# Interface mutations in a nanobody modelled against a Streptomyces carrier domain-containing protein

The target was a carrier domain-containing protein from Streptomyces.

Target sequence: MTPPQSLDDDAGDIMATQLAQAWHMTFGTPPDESSNFYEAGGQSIDAARMASAAAQSLPQVEDLDAHLMTSLLNEERWADVVRSGREFIAQSPRDPDLGTAG

Starting nanobody, numbered sequentially along the chain: QVQLQESGGGLVQAGGSLRLSCAGSGRTFSIAFMAWFRQAPGKEREFVSSIASRTGSTVYRDSVKGRFTIARDNAANAVYLQMNSLKPEDTAVYYCAAWDRATLSFYWGQGTQVTVSS

Predicted structure:
């Protein structure tokens, strides 16, 4: 039996994995901690596509695509993009039913 | 089709403040975020700040954190950038942008000049 894990940790791991796969598909090489989006040749459309691909695996995290896209455009290093995404997920509402004001 | 109209640019002394406005019209249901970019002469356009359409979550370029505040007024369909403690290095044309999730395109305003004199 697998021990329980935080839902935030699982979602963060999924986000990081999917974003790294999108990076690899876009630029032809996996990212490392110091990879810079612009130095790899990225443009706004690449950031949008990569962010959308990663966010599709986590539809319950509202605005994750917007956050990841702006992080790719704003952060100097891959490690900072990933850290920012994990922090966003940890701060975000998880359950769509929790969004009901009731 | 999103149309953006910017205002509020001008000339200001270092240490002063300006407030930029960006009014949006057209289809806004698929806009993921609105943002401000800026471009100084001879430089690449750079990200300044963004605000997510649904949650209102904000991101700031490090060099403007604590000085600039992005805000949204949903009733006016508008985004604002309050710029305090302005420095000559903030001199640029400031562009409002909207990322449309449905068309996978940025829509851009015309730009507004901000000039900060020392």
């Amino acid at each position: 039996m697998t021990p329980p894990q935080s839902l935030d940790d699982d979602a963060g791991d999924i986000m990081a994995t999917q974003l790294a796969q999108a990076w690899h598909m876009t630029f032809g090489t996996p990212p490392d901690e110091s990879s810079n989006f612009y130095e790899a040749g990225g443009q706004s459309i690449d950031a949008a596509r990569m962010a959308s691909a990663a966010a599709q695996s986590l539809p319950q995290v509202e605005d994750l695509d917007a956050h990841l896209m702006t992080s790719l455009l704003n952060e100097e290093r891959w490690a900072d993009v990933v850290r920012s995404g994990r922090e966003f997920i940890a701060q975000s509402p998880r359950d769509p039913d929790l969004g009901t004001a009731g | 089709q999103v149309q953006l109209q910017e205002s509020g640019g001008g000339l200001v002394q270092a240490g002063g403040s300006l407030r930029l406005s960006c009014a949006g019209s057209g289809r806004t249901f698929s806009i993921a975020f609105m943002a401000w970019f800026r471009q100084a002469p001879g430089k690449e356009r750079e990200f300044v700040s963004s605000i997510a359409s649904r949650t209102g979550s904000t991101v700031y370029r490090d060099s403007v954190k604590g000085r600039f505040t992005i805000a949204r007024d949903n009733a006016a369909n508008a985004v604002y950038l309050q710029m305090n403690s302005l420095k000559p290095e903030d001199t640029a044309v400031y562009y409002c942008a909207a990322w449309d999730r449905a068309t996978l395109s940025f829509y851009w305003g015309q730009g507004t000049q901000v000039t900060v004199s020392s």

All structures and effects on binding were computational judgements of a modelled interface, and none was measured.

## 1. S53G/W99E

In the starting nanobody, Ser53 of CDR2 grazed target Asp63, and Trp99 of CDR3 packed against target Ala48 and Met69. Predicted binding after S53G/W99E moved downward, so the starting design remained the parent sequence. The variant could not be placed reliably on the target. Replacing a broad aromatic ring with a charge beside nonpolar residues was a plausible cause, although the glycine may have contributed.

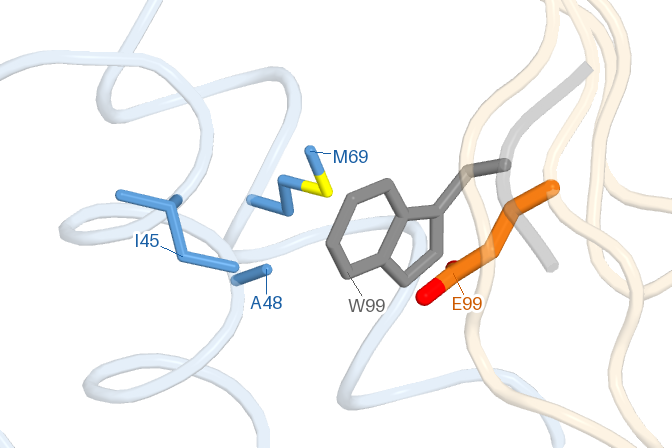
W99E laid onto the parent pose near target Ile45, Ala48 and Met69, with the old side chain gray, the new one orange and target residues blue. These views use one predicted model apiece and draw its polar contacts as dashes; the text goes by what most predictions agree on, which may be fewer bonds.

## 2. R54G/T55R

In CDR2, Arg54 formed a salt bridge with target Glu62, while Thr55 packed against and hydrogen-bonded to target Asp63. The binder carrying R54G/T55R showed a predicted gain in affinity and became the parent sequence.

Both new residues made backbone hydrogen bonds with Asp63, and Arg55 lay against target Pro93. In the framework, Phe37 gained contact with target Ser44, and Tyr60 a backbone hydrogen bond with target Asn74. Glycine may have let the loop settle more closely while the neighbouring arginine preserved its positive charge.

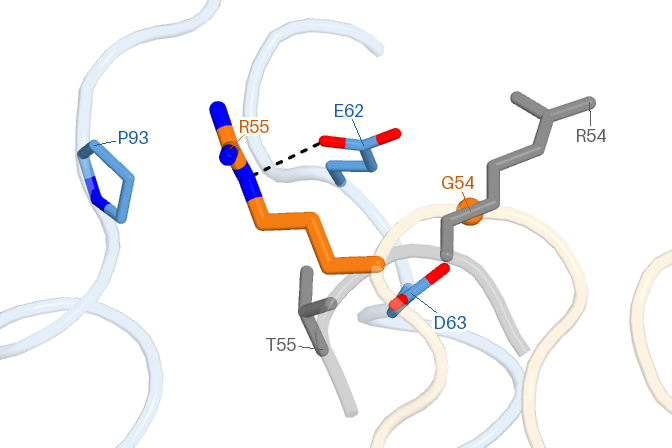
R54G and T55R with target Glu62, Asp63 and Pro93.

## 3. G54H/F106V

Gly54 shared a backbone hydrogen bond with target Asp63, and Phe106 of CDR3 rested on target Ser44, Ile45 and Ala48. Carrying G54H/F106V, the binder was expected to attach less firmly than its parent. No dependable pose emerged. Valine probably covered too little of the helical surface, and histidine may have restricted the CDR2 turn.

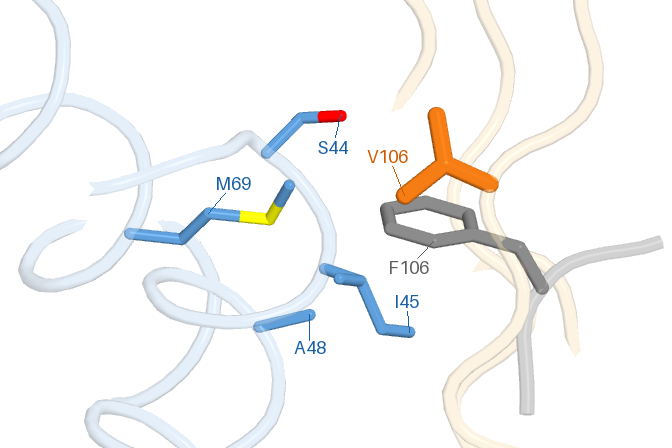
F106V with target Ser44, Ile45, Ala48 and Met69.

## 4. A52Y/F106W

Both mutations enlarged a contact residue: the binder's Ala52 lay against target Asp63, and Phe106 against target Ser44, Ile45 and Ala48. A52Y/F106W was computed to be a strongly affinity-reducing change. The binding geometry became uncertain, perhaps because one or both larger rings crowded a closely fitted site.

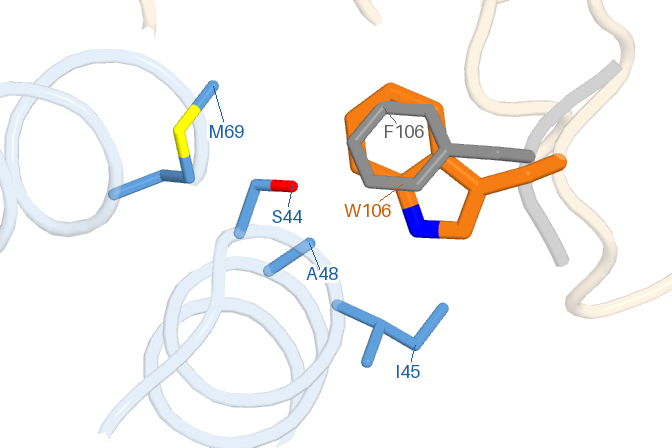
F106W laid onto the parent pose beside target Ser44, Ile45, Ala48 and Met69.

## 5. R55D/R101K

Arg55 contacted target Asp63 and Pro93, while Arg101 of CDR3 formed a salt bridge with target Asp65. Applied to the parent sequence, R55D/R101K was predicted to disfavor binding strongly, and the complex was poorly defined. Aspartate brought a negative charge toward an acidic target loop. Lysine kept the charge at 101 but lacked arginine's planar guanidinium group, which can engage both oxygens of a carboxylate. Either could explain the loss.

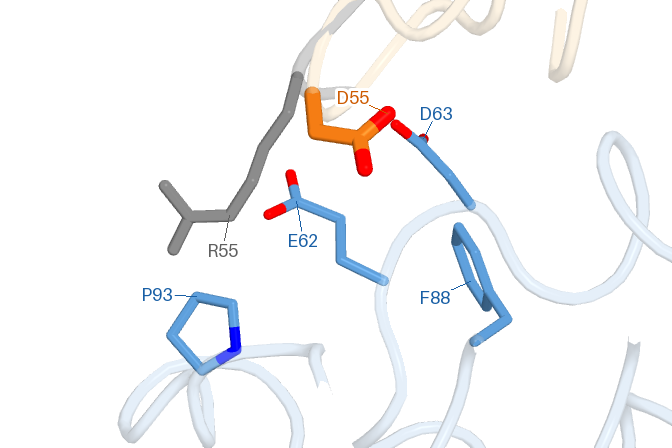
R55D laid onto the parent pose near target Glu62, Asp63, Phe88 and Pro93.

## 6. V59T/W99I

Val59 of CDR2 packed against target Thr70. Trp99 now lay on target Ile45 and Ala48 and hydrogen-bonded to target Ser52. Modelled binding fell after V59T/W99I, and the variant had no trustworthy placement. Isoleucine retained hydrophobicity but offered neither a flat ring nor a side-chain hydrogen bond, while threonine made a nonpolar contact more polar.

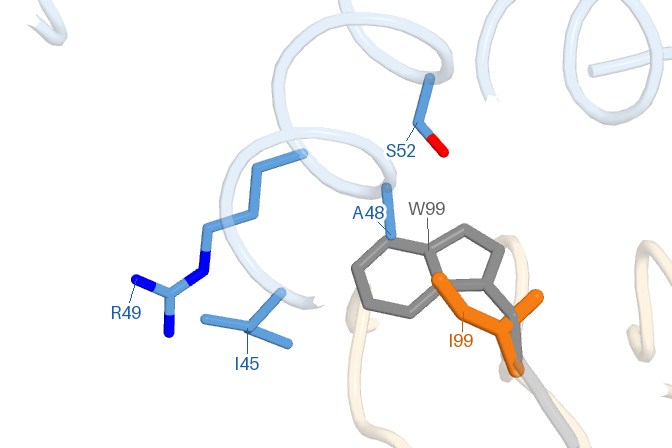
W99I with target Ile45, Ala48, Arg49 and Ser52.

## 7. R101G/F106Y

These mutations affected the Arg101 salt bridge to target Asp65 and the Phe106 contact with target Ser44, Ile45 and Ala48. In comparison to its parent, the R101G/F106Y binder showed a large predicted loss of affinity. Its pose was unresolved. Glycine could not supply the salt bridge, and the tyrosine hydroxyl may have lacked room or a polar partner.

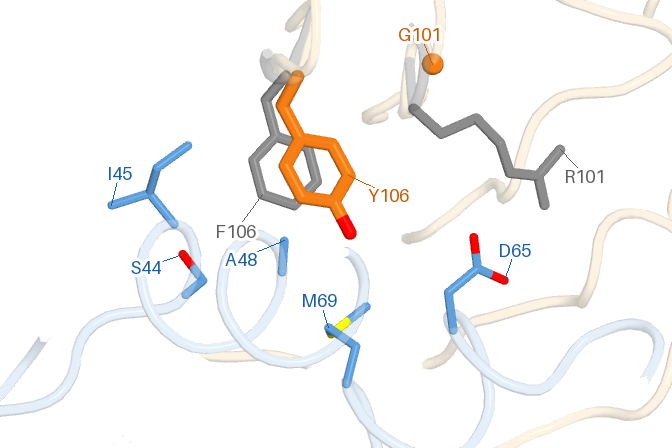
R101G and F106Y laid onto the parent pose with target Ser44, Ile45, Ala48, Asp65 and Met69.

## 8. S57Y/R101S

Ser57 of CDR2 only brushed target Asp63 and Phe88, whereas Arg101 paired with target Asp65. With S57Y/R101S, the binder was expected to attach much less firmly, and no reliable complex was obtained. Serine was too short and uncharged to stand in for arginine, which probably mattered, but crowding by Tyr57 could not be excluded.

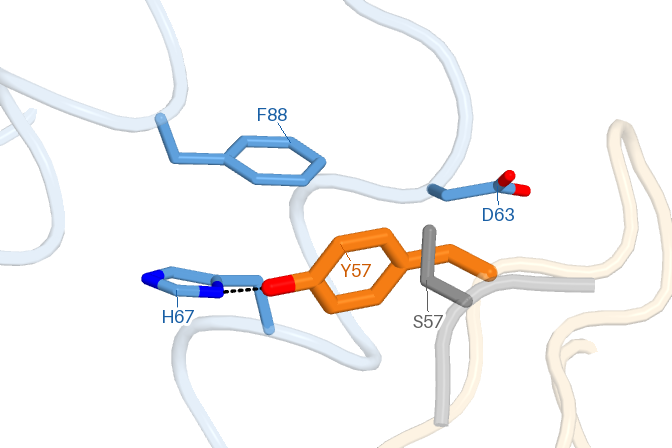
S57Y with target Asp63, His67 and Phe88.

## 9. S53T/R55F

Ser53 made marginal contact with target Asp63, and Arg55 engaged both that residue and target Pro93. S53T/R55F was an affinity-reducing change in the prediction, with an uncertain pose. Although phenylalanine can pack against proline, it removed a positive charge near the acidic loop. The branched threonine may also have disturbed CDR2.

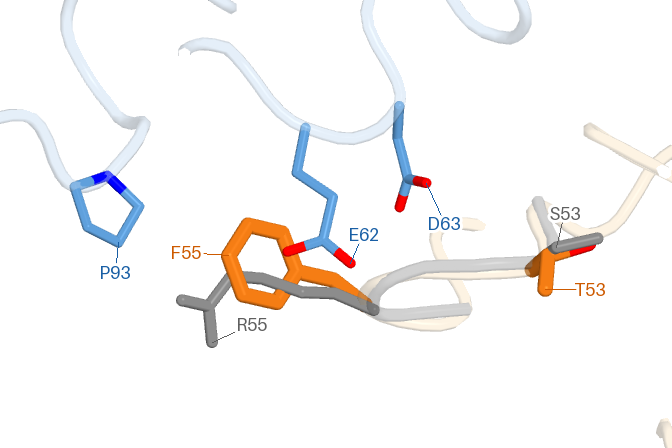
S53T and R55F with target Glu62, Asp63 and Pro93.

## 10. G54P/S57N

Gly54 hydrogen-bonded through the backbone to target Asp63, and Ser57 lightly touched target Asp63 and Phe88. Applied to the parent sequence, G54P/S57N disfavored modelled binding and left the binder's position in doubt. Proline has a constrained backbone and no amide hydrogen, so it probably disrupted the bond at 54. The effect of asparagine could not be separated.

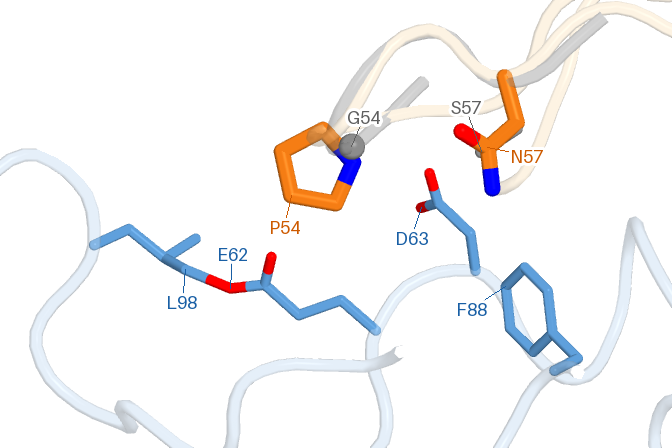
G54P and S57N with target Glu62, Asp63, Phe88 and Leu98.

## 11. R55T/R101S

Arg55, which contacted target Asp63 and Pro93, reverted to threonine, and Arg101, the partner of target Asp65, became serine. Predicted binding after R55T/R101S dropped sharply, with no credible pose. Threonine had been accommodated in the starting design, albeit beside Arg54. Suspicion therefore fell on the lost Asp65 salt bridge, possibly compounded by the reduced charge of CDR2.

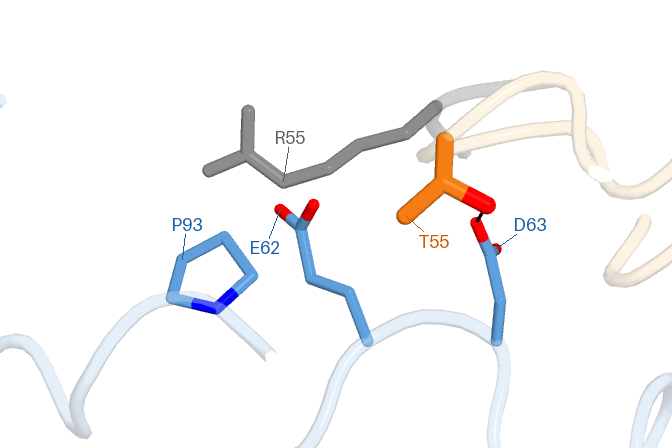
R55T with target Glu62, Asp63 and Pro93.

## 12. S50D/L104P

Both original residues made only glancing contacts, Ser50 of CDR2 with target Thr70 and Leu104 of CDR3 with target Arg49 and Ser52. The S50D/L104P binder showed a large computed loss of affinity and could not be positioned with confidence. Such light contacts did not explain the size of the effect. A partly buried charge at 50, or distortion of CDR3 by proline, might have been responsible.

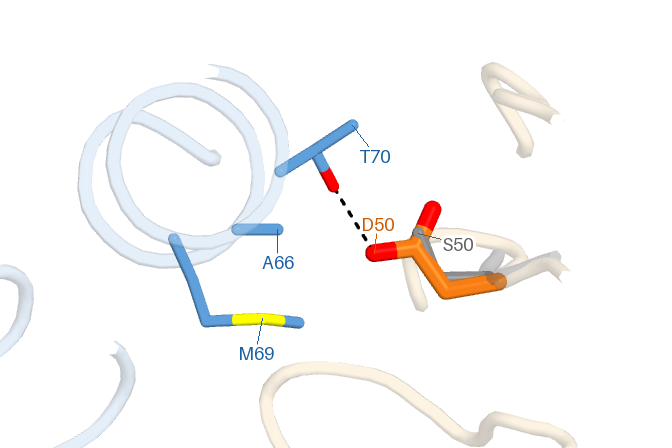
S50D with target Ala66, Met69 and Thr70.

## 13. W99Y/L104I

Trp99 packed on target Ile45 and Ala48 and hydrogen-bonded to target Ser52, while Leu104 skimmed target Arg49 and Ser52. Carrying W99Y/L104I, the binder was predicted to attach about as firmly as its parent, which was retained.

Tyr99 rested on target Ala48 and Met69, and Ile104 reached target Ile45. The binder's Phe33 gained contact with target Thr70, while Phe106 lost Ala48. The packing appeared to have been redistributed, suggesting that another aromatic ring could serve at 99 without the Ser52 hydrogen bond, at least alongside Ile104.

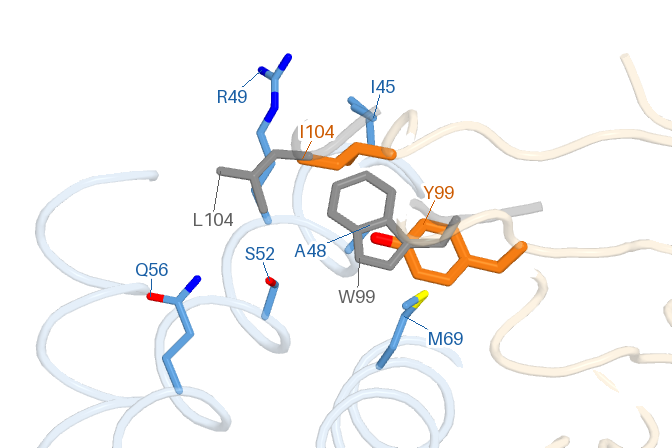
W99Y and L104I with target Ile45, Ala48, Arg49, Ser52, Gln56 and Met69.

## 14. F33W/S50L

Phe33 of CDR1 lay against target Ala66 and Met69, and Ser50 scarcely reached target Thr70. F33W/S50L was computed to be a strongly affinity-enhancing change, and the variant became the parent sequence.

Trp33 kept the same partners, and Leu50 packed on target Ala66 and Thr70, although the backbone hydrogen bond between binder Tyr60 and target Asn74 disappeared. Together, the larger side chains probably buried more of this helix's nonpolar face.

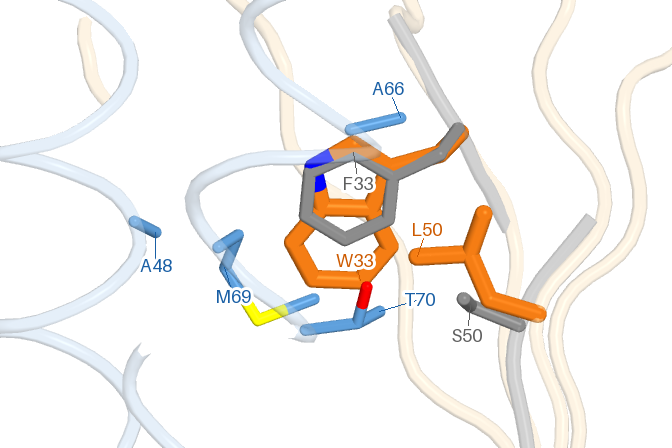
F33W and S50L with target Ala48, Ala66, Met69 and Thr70.

## 15. L50S/R101S

Leu50 covered target Ala66 and Thr70, and Arg101 still paired with target Asp65. Applied to the new parent, L50S/R101S was predicted to disfavor binding heavily. No convincing pose remained. Because a hydrophobic contact and a salt bridge were removed together, the round did not establish how much of the preceding gain belonged to leucine.

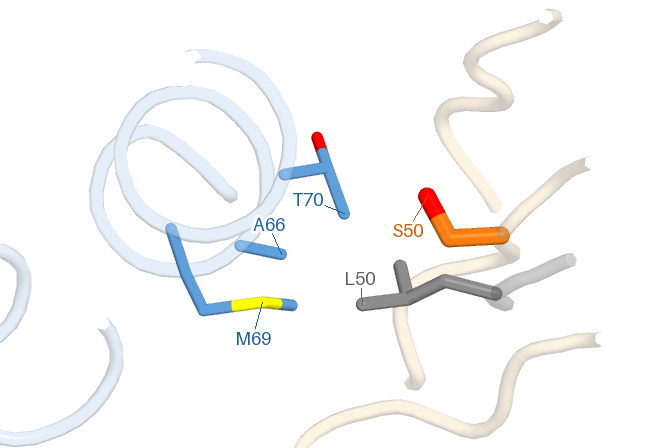
L50S with target Ala66, Met69 and Thr70.

## 16. S57R/F106W

In this parent, Ser57 packed against and hydrogen-bonded to target Asp63, while Phe106 remained on target Ser44, Ile45 and Ala48. Modelled binding fell steeply after S57R/F106W, and the arrangement of the complex was unclear. Tryptophan at 106 had now accompanied two large losses, consistent with limited space there. Arginine might also have been too bulky at 57, despite the nearby negative charge.

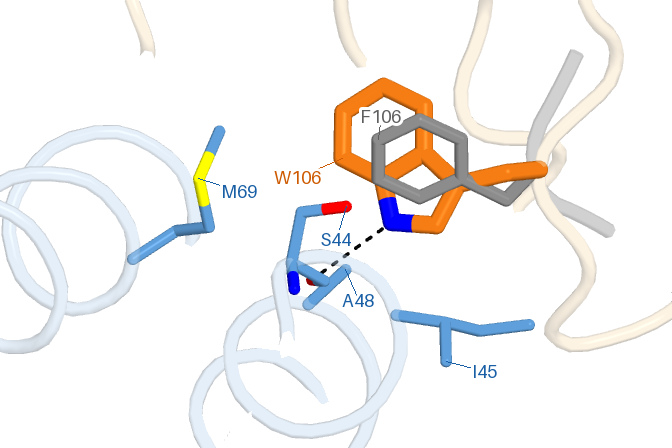
F106W with target Ser44, Ile45, Ala48 and Met69.

## 17. G54Y/R101G

Gly54 made a backbone hydrogen bond with target Asp63, and Arg101 a salt bridge with target Asp65. In comparison to its parent, the G54Y/R101G binder showed a large predicted loss of affinity. Tyr54 packed against Asp63 in place of the hydrogen bond, and Gly101 made no consistent contact. The new packing apparently could not compensate for the lost polar interactions.

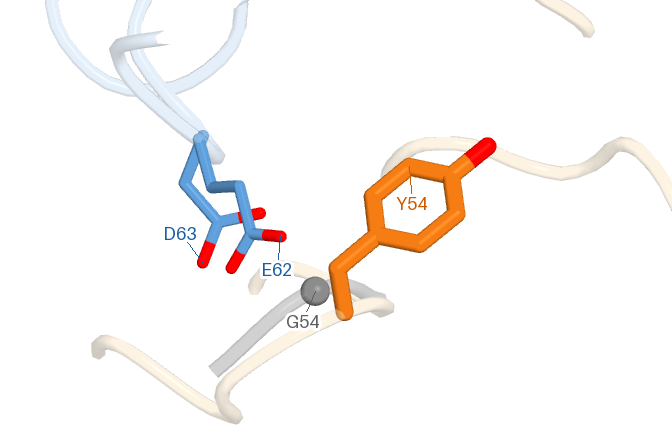
G54Y with target Glu62 and Asp63.

## 18. S57G/V59Y

Ser57 packed on and hydrogen-bonded to target Asp63, and Val59 touched target Thr70. Carrying S57G/V59Y, the binder was expected to attach more firmly, and both mutations were kept.

Gly57 had no persistent target contact, but Tyr59 packed against target His67 and Thr70 and hydrogen-bonded to His67. Binder Tyr60 regained its backbone hydrogen bond with target Asn74, while Leu50 lost its packing on target Ala66 and Thr70. The longer reach of tyrosine probably outweighed these losses, with glycine perhaps making room for it.

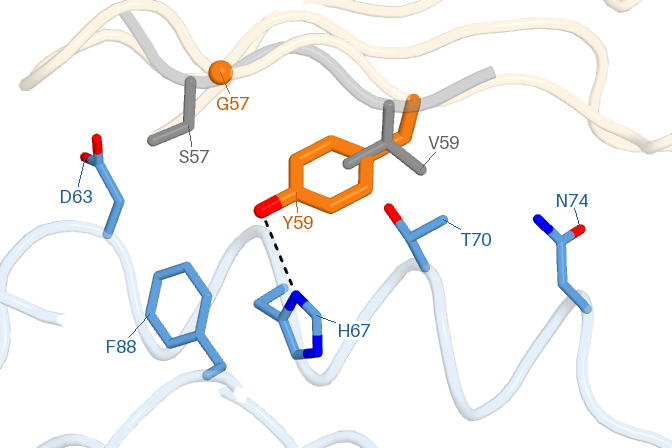
S57G and V59Y with target Asp63, His67, Thr70, Asn74 and Phe88.

## The resulting design and the target's preferences

The best design carried F33W/S50L/R54G/T55R/S57G/V59Y. Its interface was modelled with confidence, and its predicted binding was far better than that of the starting nanobody.

Final sequence: QVQLQESGGGLVQAGGSLRLSCAGSGRTFSIAWMAWFRQAPGKEREFVSLIASGRGGTYYRDSVKGRFTIARDNAANAVYLQMNSLKPEDTAVYYCAAWDRATLSFYWGQGTQVTVSS

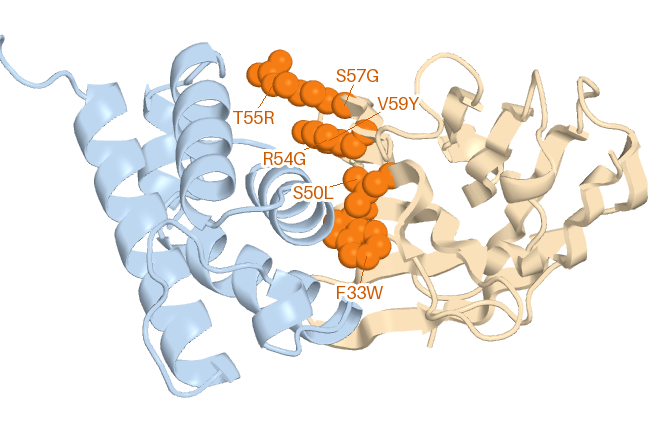
The final complex, with the target pale blue, the binder pale orange and side chains that differ from the start as orange spheres.

Because mutations came in pairs, preferences at individual positions remained inferences. On the target's helices, the predictions favored aromatic side chains. Binder Trp33 covered Ala66 and Met69, Tyr59 engaged His67 and Thr70, and framework Phe37 and Phe47 together contacted Ser44, Thr70, Leu73 and Asn74. Binder Trp99 and Phe106 shared target Ile45 and Ala48. Tyrosine appeared tolerable at 99, whereas every variant that replaced Phe106 fared worse. Leucine at 50 accompanied the large gain, although its packing did not persist.

At the target's acidic residues, the predictions favored arginine and a compact CDR2. Binder Arg101 paired with Asp65, and every variant lacking it suffered a large predicted loss. In the final complex, binder Arg55 formed a salt bridge with Glu62 and packed on Pro93, while Ala52 and the backbone of Gly54 and Arg55 held Asp63.

The predictions argued against replacing Arg101 or Phe106, introducing acidic residues at binder positions 50, 55 or 99, or giving up the aromatic ring at 99. They also disfavored variants with proline at 54 or 104, or with bulky side chains at 52, 54 or 57.